The target is the death on curing protein (Doc toxin) from Leptolyngbyaceae.

Target sequence: MFEVIWLPVALDDLDRQFDFLNEKNADAADRAVRAILNASASLSNAPERGLLIPNTDQRKLRVFFGKYGYMLYYRIENQQVFILRVHHGREQRL

Starting nanobody, numbered sequentially along the chain: QVQLVESGGGLVQAGGSLRLSCAASGRTYRLSTMGWFRQAPGKEREIVGAINRIDDSTYYADSVRGRVTISRDYAQNTVYLQMNSLKPEDTAVYYCAAVYLPRNRLSIDESEFDYWGQGTQVTVSS

Structure prediction before any mutation:
Amino acid sequence: MFEVIWLPVALDDLDRQFDFLNEKNADAADRAVRAILNASASLSNAPERGLLIPNTDQRKLRVFFGKYGYMLYYRIENQQVFILRVHHGREQRL
Amino acid sequence: QVQLVESGGGLVQAGGSLRLSCAASGRTYRLSTMGWFRQAPGKEREIVGAINRIDDSTYYADSVRGRVTISRDYAQNTVYLQMNSLKPEDTAVYYCAAVYLPRNRLSIDESEFDYWGQGTQVTVSS
């Protein structure tokens, strides 16, 4: 089993995703964050299922939610999964 | 920033039951483990039990195993501690606590808990 660890910048990303939706629909914001967190937790068992980003040590995993969903960016190191960023399907990576 | 507020404490006779509640507010979606600790007079604070909010895994201390159940209410961001077959030895201040940051493991080490409630007194009379 891999330990899943969120980096501070990824947690800030999560807050931004929540805050954006929460202005419009609090229930949707809660469901979106639950989807993102469930997807990240799933990486403890099968961390290599995300797409390897060419020429990097990073992977991305799509989170299905709404029209555009989200993308989790992460890397695997020493039996750990580091969540690096959370990107909305329409956002540029920050 | 998360605030935790315990409720449901009080006086109960030995053999009785009590349900404690812990209401969380603020950025509660960042919380992974929520748990209950207790501190009896003159003793160190000890874990009673914990639940990982993501996968619902639980831990119970040996001193309470079989007598307590932790559950939660997603809609209200509330965690409950149902205590049955209470003994005078269960008399303590009970604290709700929470771990910030998602993890795939259930946290039971007091030092990992970032947020704490003010506590609620439980008194079990014989």

All structures and outcomes described here are model predictions, and none comes from an experiment.

The first variant is Tyr29Arg + Arg30Gln, in the binder's CDR1. Tyr29 lies against target Leu14, Asp15, Phe18 and Val33 and hydrogen-bonds to Asp15. Arg30 touches target Leu11, bonds to its backbone and forms salt bridges with Asp12 and Asp15. Introducing the pair sharply decreases predicted affinity. No reliable pose emerges, and the two effects cannot be separated.

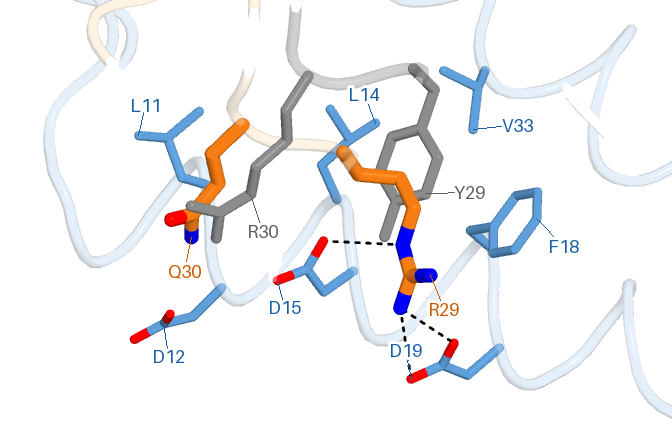
Tyr29Arg + Arg30Gln near target Leu11, Asp12, Asp15 and Phe18, with old side chains in gray, new ones in orange and target residues in blue. Throughout, dashed lines are the polar contacts of just the one model drawn; some don't hold up in repeat predictions, and the text doesn't count them.

Arg30Trp alone replaces the arginine that pairs with target Asp12 and Asp15. Predicted affinity is diminished relative to the starting design, which is kept. The pose is uncertain, but a neutral indole probably suits this acidic patch poorly.

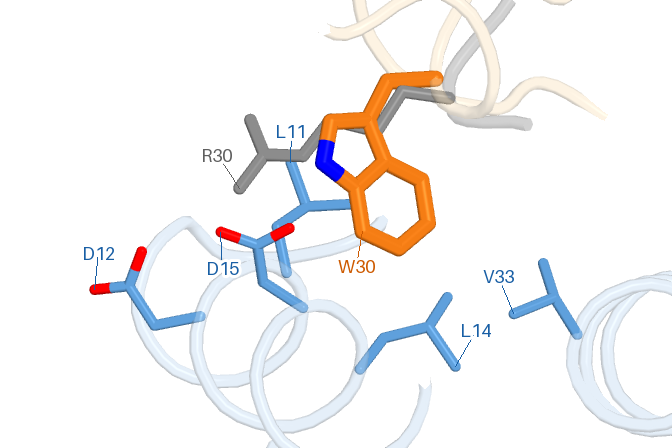
Arg30Trp near target Leu11, Asp12 and Asp15.

Pro102Lys changes a CDR3 residue that rests on target Trp6 and Leu37. With this mutation, predicted affinity rises substantially, and the variant becomes the best design so far. Lys102 forms a backbone-to-backbone hydrogen bond with target Trp6, while binder Leu101 gains contact with Trp6 and binder Arg103 with target Glu3 and Ile5. Proline lacks an amide hydrogen and restricts the backbone, so its removal likely lets the loop pair with the target's strand.

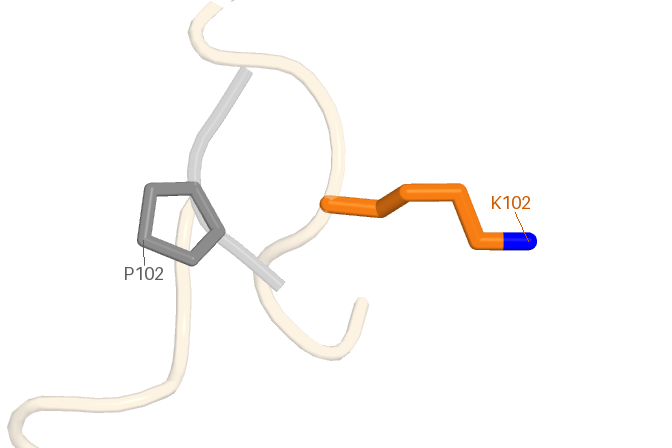
Pro102Lys, with the old binder laid onto the new pose.

Tyr29Met replaces the ring lying against target Leu14, Asp15, Phe18 and Val33. The variant is predicted to perform far worse than the best design so far. Methionine reaches only Asp15 and Phe18 and makes no hydrogen bond, suggesting a poor fit to this helical surface. New binder contacts with target Arg34 and Asn38 do not compensate.

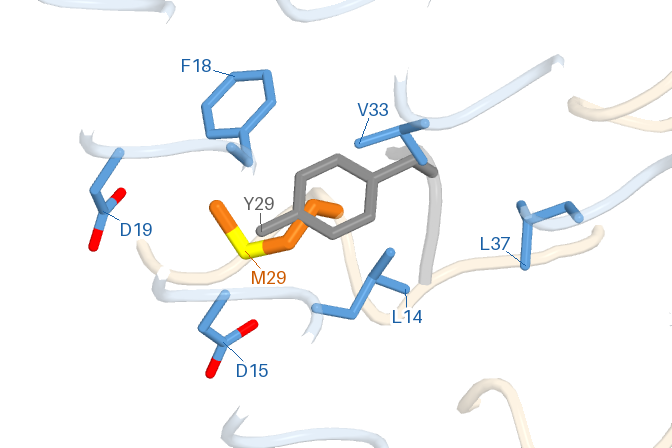
Tyr29Met near target Leu14, Asp15, Phe18 and Val33.

Arg105Asn + Phe113Tyr alters two CDR3 residues: Arg105 forms a salt bridge with target Glu3, and Phe113 has no consistent target contact. Introducing both greatly decreases predicted affinity. Asn105 only grazes Glu3, Tyr113 still makes no lasting contact, and binder Arg103 leaves target Ile5. This variant alone cannot show which mutation is responsible.

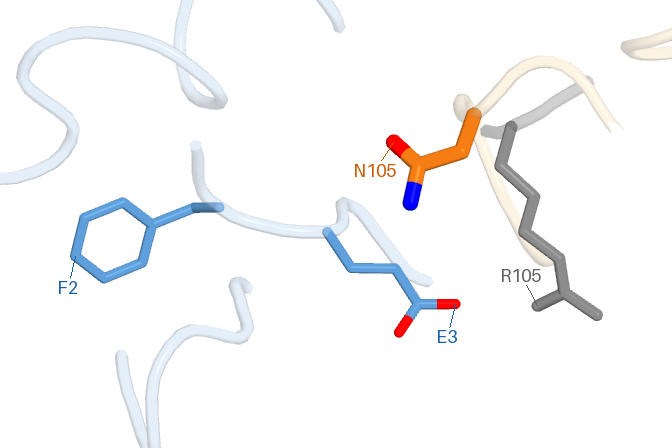
Arg105Asn near target Phe2 and Glu3.

Arg105Asn by itself replaces the same partner of target Glu3. Predicted affinity improves over the best design so far, and the mutation is carried forward. Asn105 has little contact with Glu3, but binder Asn104 gains hydrogen bonds to target Trp6 and Ser40, perhaps because the shorter neighbor lets the loop settle. The preceding loss therefore points to Phe113Tyr, at least in this combination, although its contacts offer no explanation.

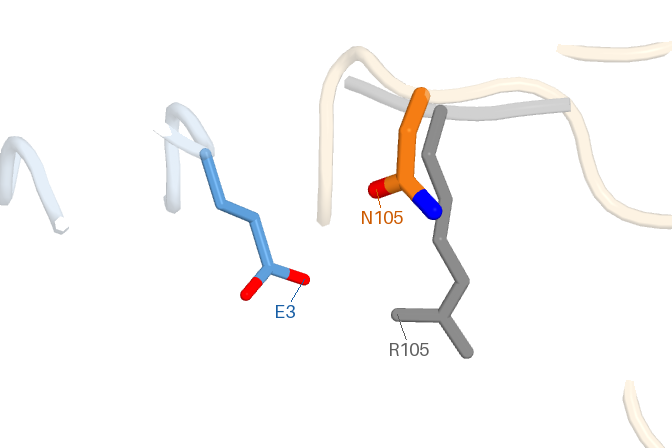
Arg105Asn beside target Glu3.

Asn104Pro replaces a residue that touches target Val4, pairs with its backbone and hydrogen-bonds to Trp6 and Ser40. With proline here, predicted affinity falls steeply. Pro104 contacts Val4 and Ala41 but makes none of those bonds, and binder Leu101 and Arg103 lose contacts with the target strand. The missing hydrogen bonds are the likely cause.

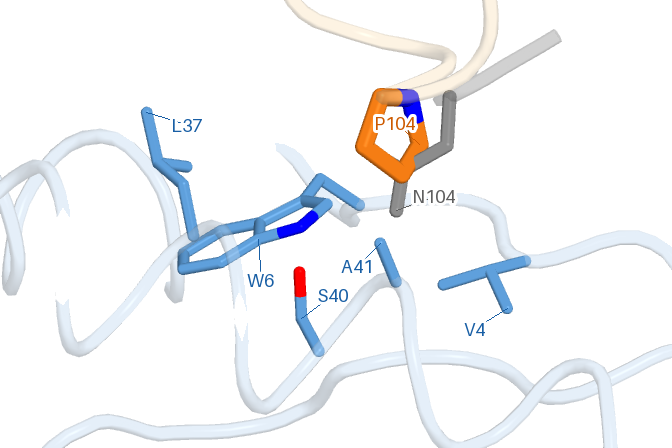
Asn104Pro near target Val4, Trp6, Ser40 and Ala41.

Arg27Thr + Tyr29Ile changes both the CDR1 arginine that forms salt bridges with target Asp15 and Asp19 and the tyrosine lying against Phe18. The variant is predicted to perform far worse than the best design so far. It has no dependable pose, and the loss of the charge cannot be distinguished from that of the ring.

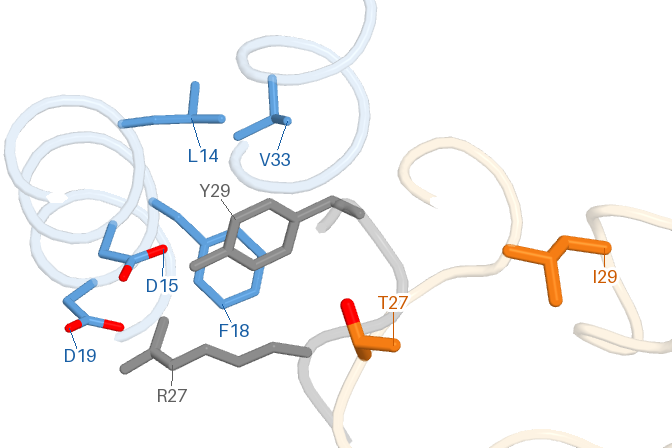
Arg27Thr + Tyr29Ile, laid onto the earlier pose, near target Asp15, Phe18 and Asp19.

Tyr29Gln puts an amide in place of the ring that covers target Leu14, Phe18 and Val33 and bonds to Asp15. Introducing it strongly decreases predicted affinity. Gln29 keeps a hydrogen bond to Asp15 and touches Phe18 and Val33, but loses Leu14, while binder Asn104 loses its hydrogen bonds. A polar group without the ring appears insufficient.

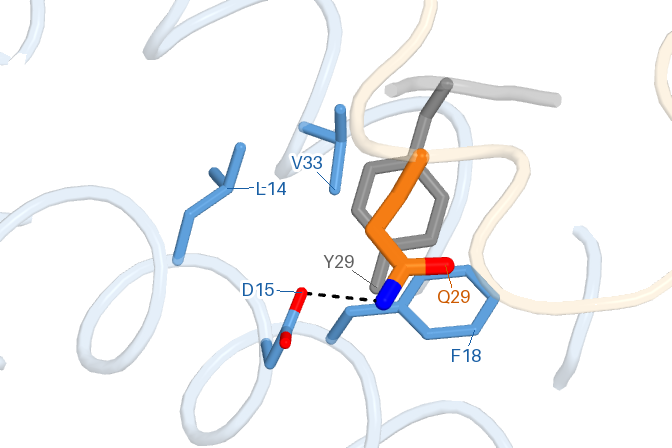
Tyr29Gln near target Leu14, Asp15, Phe18 and Val33.

Asn104Phe replaces the side chain that hydrogen-bonds to target Trp6 and Ser40. Predicted affinity is greatly diminished relative to the best design so far. Phe104 retains the backbone bond with target Val4 and touches Ala41, but the bonds to Trp6 and Ser40 disappear. Together with the proline result, this suggests that the small polar side chain itself matters.

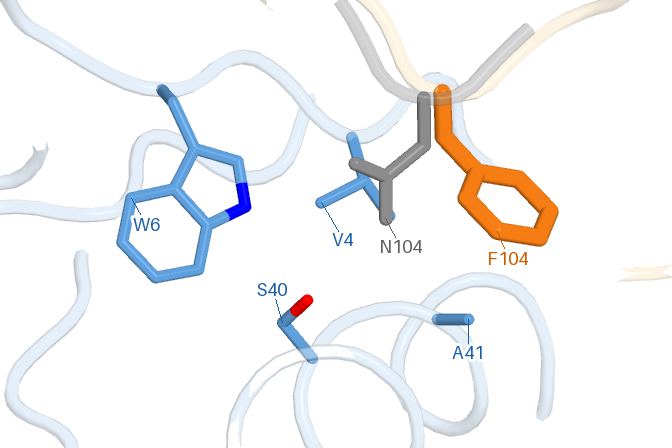
Asn104Phe near target Val4, Trp6, Ser40 and Ala41.

Tyr29Ile alone replaces the tyrosine spanning target Leu14, Asp15, Phe18 and Val33. With this mutation, predicted affinity falls sharply, and the model cannot place the binder with confidence. A short, branched hydrocarbon probably supplies neither the reach nor the hydrogen bond. Since this mutation suffices for a large loss, the effect of Arg27Thr remains unknown.

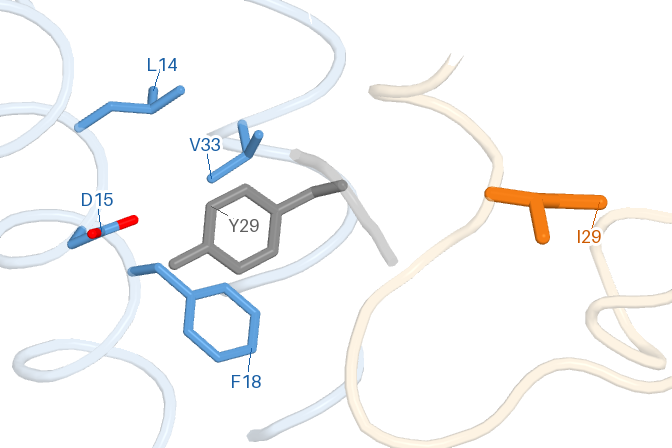
Tyr29Ile, laid onto the earlier pose, near target Leu14, Asp15, Phe18 and Val33.

Tyr29Phe removes only the hydroxyl from the residue that hydrogen-bonds to target Asp15. The variant is predicted to perform far worse than the best design so far. Phe29 touches the same four target residues as tyrosine but lacks the bond. Considered alongside Tyr29Gln, this implies that the site needs both a ring and a hydrogen-bond donor.

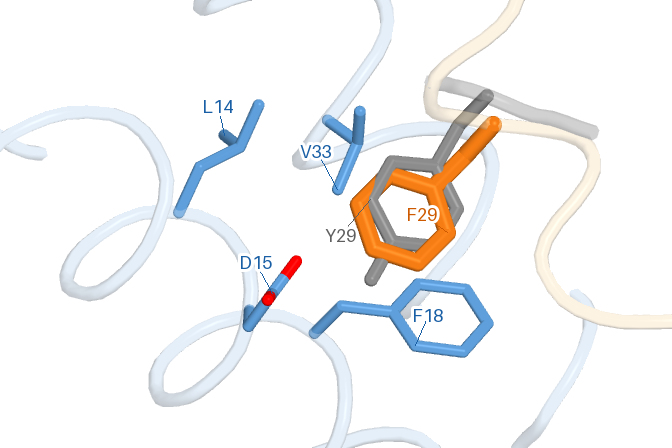
Tyr29Phe near target Leu14, Asp15, Phe18 and Val33.

Lys102Gln + Arg103Gln neutralizes two CDR3 residues. Lys102 pairs with the backbone of target Trp6, while Arg103 forms a salt bridge with Glu3 and rests on Ile5. Introducing the pair greatly decreases predicted affinity. The backbone bond and the Ile5 contact persist, and the salt bridge is lost, but neither mutation is isolated and the cause remains open.

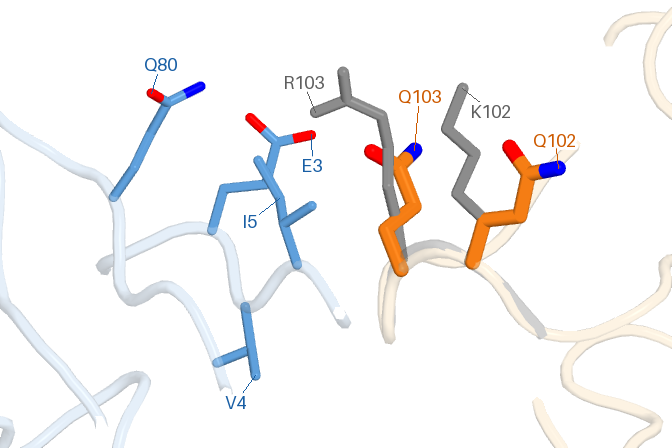
Lys102Gln + Arg103Gln near target Glu3, Val4 and Ile5.

Tyr29Arg alone places a positive charge where tyrosine meets target Leu14, Asp15, Phe18 and Val33. Predicted affinity is much diminished, and no trustworthy pose is found. Although arginine could in principle pair with Asp15, a flexible, charged chain probably fits poorly among the three hydrophobic residues.

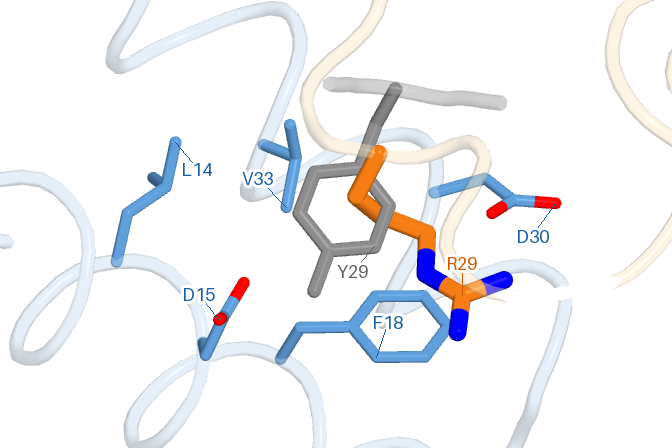
Tyr29Arg near target Leu14, Asp15, Phe18 and Val33.

Arg53Glu + Arg103Asn changes a CDR2 residue without stable target contacts and the CDR3 residue that meets target Glu3 and Ile5. With both mutations, predicted affinity rises, and the variant becomes the best design so far. The backbone of Glu53 hydrogen-bonds to target Arg34, Asn103 stays against Ile5, and binder Asn105 now touches and hydrogen-bonds to Glu3. Glutamate may suit the vicinity of Arg34 better than arginine, but neither mutation can be credited alone. The salt bridge from position 103 is evidently dispensable in this setting.

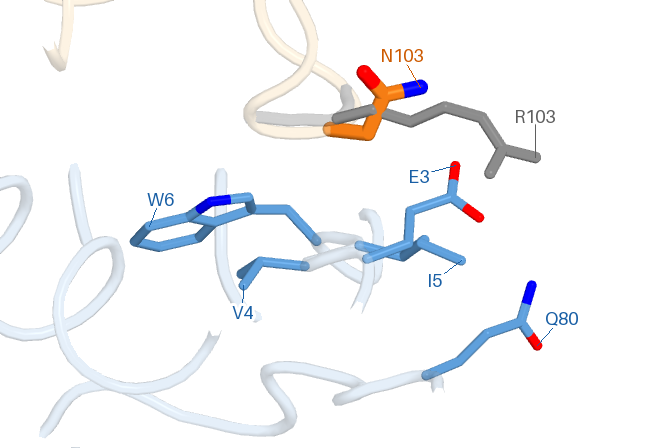
Arg103Asn near target Glu3, Ile5 and Trp6.

Tyr29Phe, applied to this updated design, again removes the hydroxyl beside target Asp15. The variant is predicted to perform far worse than the best design so far. Phe29 now touches only Asp15, and binder Leu101 and Asn105 lose close contact with target Trp6 and Glu3, respectively. The hydroxyl may help hold the ring in place.

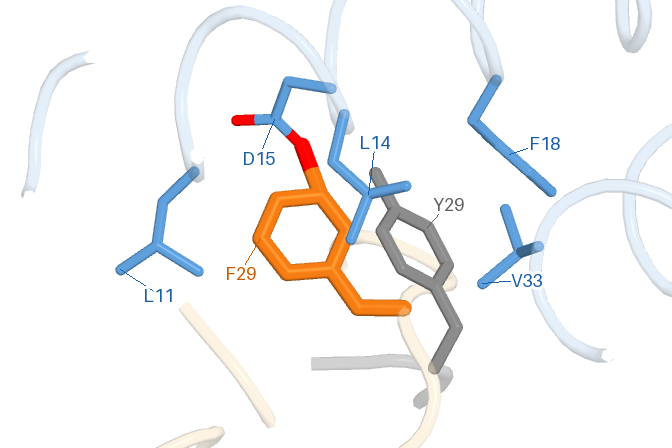
Tyr29Phe near target Leu14, Asp15, Phe18 and Val33.

Leu101Pro replaces the CDR3 leucine that contacts target Trp6 and Leu11. Introducing it sharply decreases predicted affinity. Pro101 scarcely reaches either residue and the binder moves, losing the backbone bonds to target Trp6 and Val4 and the contact with Ile5. Leucine's hydrophobic side chain likely anchors the loop, and proline may also distort it.

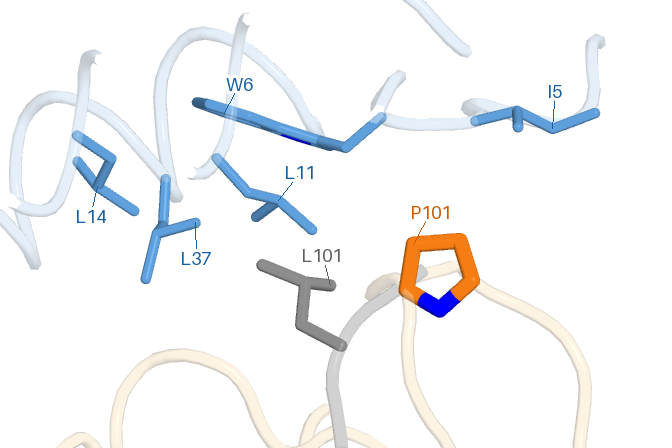
Leu101Pro near target Ile5, Trp6 and Leu11.

Tyr29Phe + Leu101Gln changes both the residue bonded to target Asp15 and the one resting on Trp6 and Leu11. Predicted affinity is greatly diminished relative to the best design so far. Phe29 keeps its four neighbors without the hydrogen bond, Gln101 makes no persistent contact, and the binder shifts, losing its backbone bond to target Trp6. Glutamine may be too polar here, but Tyr29Phe causes a large loss even alone.

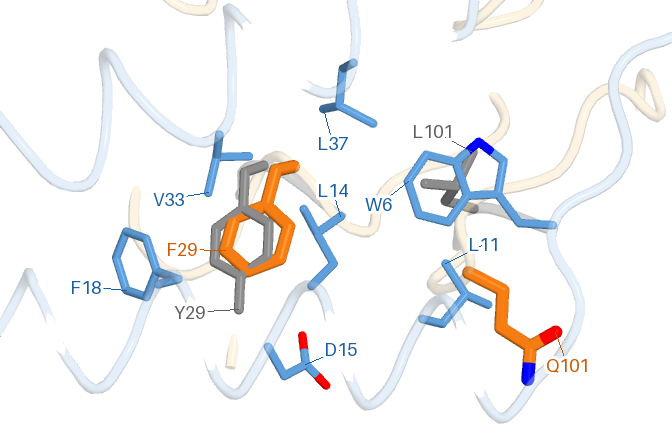
Tyr29Phe + Leu101Gln near target Trp6, Leu11, Asp15 and Phe18.

The best design overall carries Arg53Glu + Pro102Lys + Arg103Asn + Arg105Asn. It is predicted to bind far better than the starting nanobody, and its interface is modelled with confidence.

Final sequence: QVQLVESGGGLVQAGGSLRLSCAASGRTYRLSTMGWFRQAPGKEREIVGAINEIDDSTYYADSVRGRVTISRDYAQNTVYLQMNSLKPEDTAVYYCAAVYLKNNNLSIDESEFDYWGQGTQVTVSS

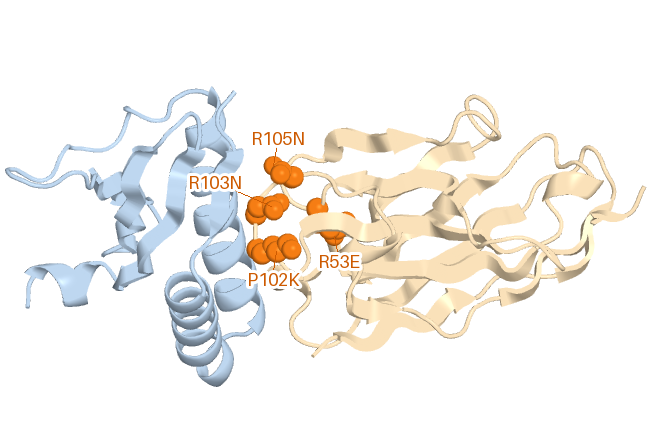
The final complex, with the target in pale blue, the binder in pale orange and side chains that differ from the start as orange spheres.

The predictions favor a binder that engages two parts of this target. On the helical surface, they favor tyrosine at binder position 29, with its ring against target Leu14, Phe18 and Val33 and its hydroxyl bonded to Asp15. Arginines at binder positions 27 and 30 complement target Asp15 and Asp19, although only position 30 is tested alone.

Along the target strand from Glu3 to Trp6, they favor a hydrophobic leucine at binder position 101, a backbone free to pair at 102, where lysine serves, and asparagine at 104 to bond with target Trp6 and Ser40. Asparagine is also preferred to arginine at 105, while Asn103 and Glu53 are supported only as a pair. The predictions disfavor every tested replacement of Tyr29, proline at 101, 102 or 104, a bulky aromatic at 30 or 104, paired glutamines at 102 and 103, and probably tyrosine at 113.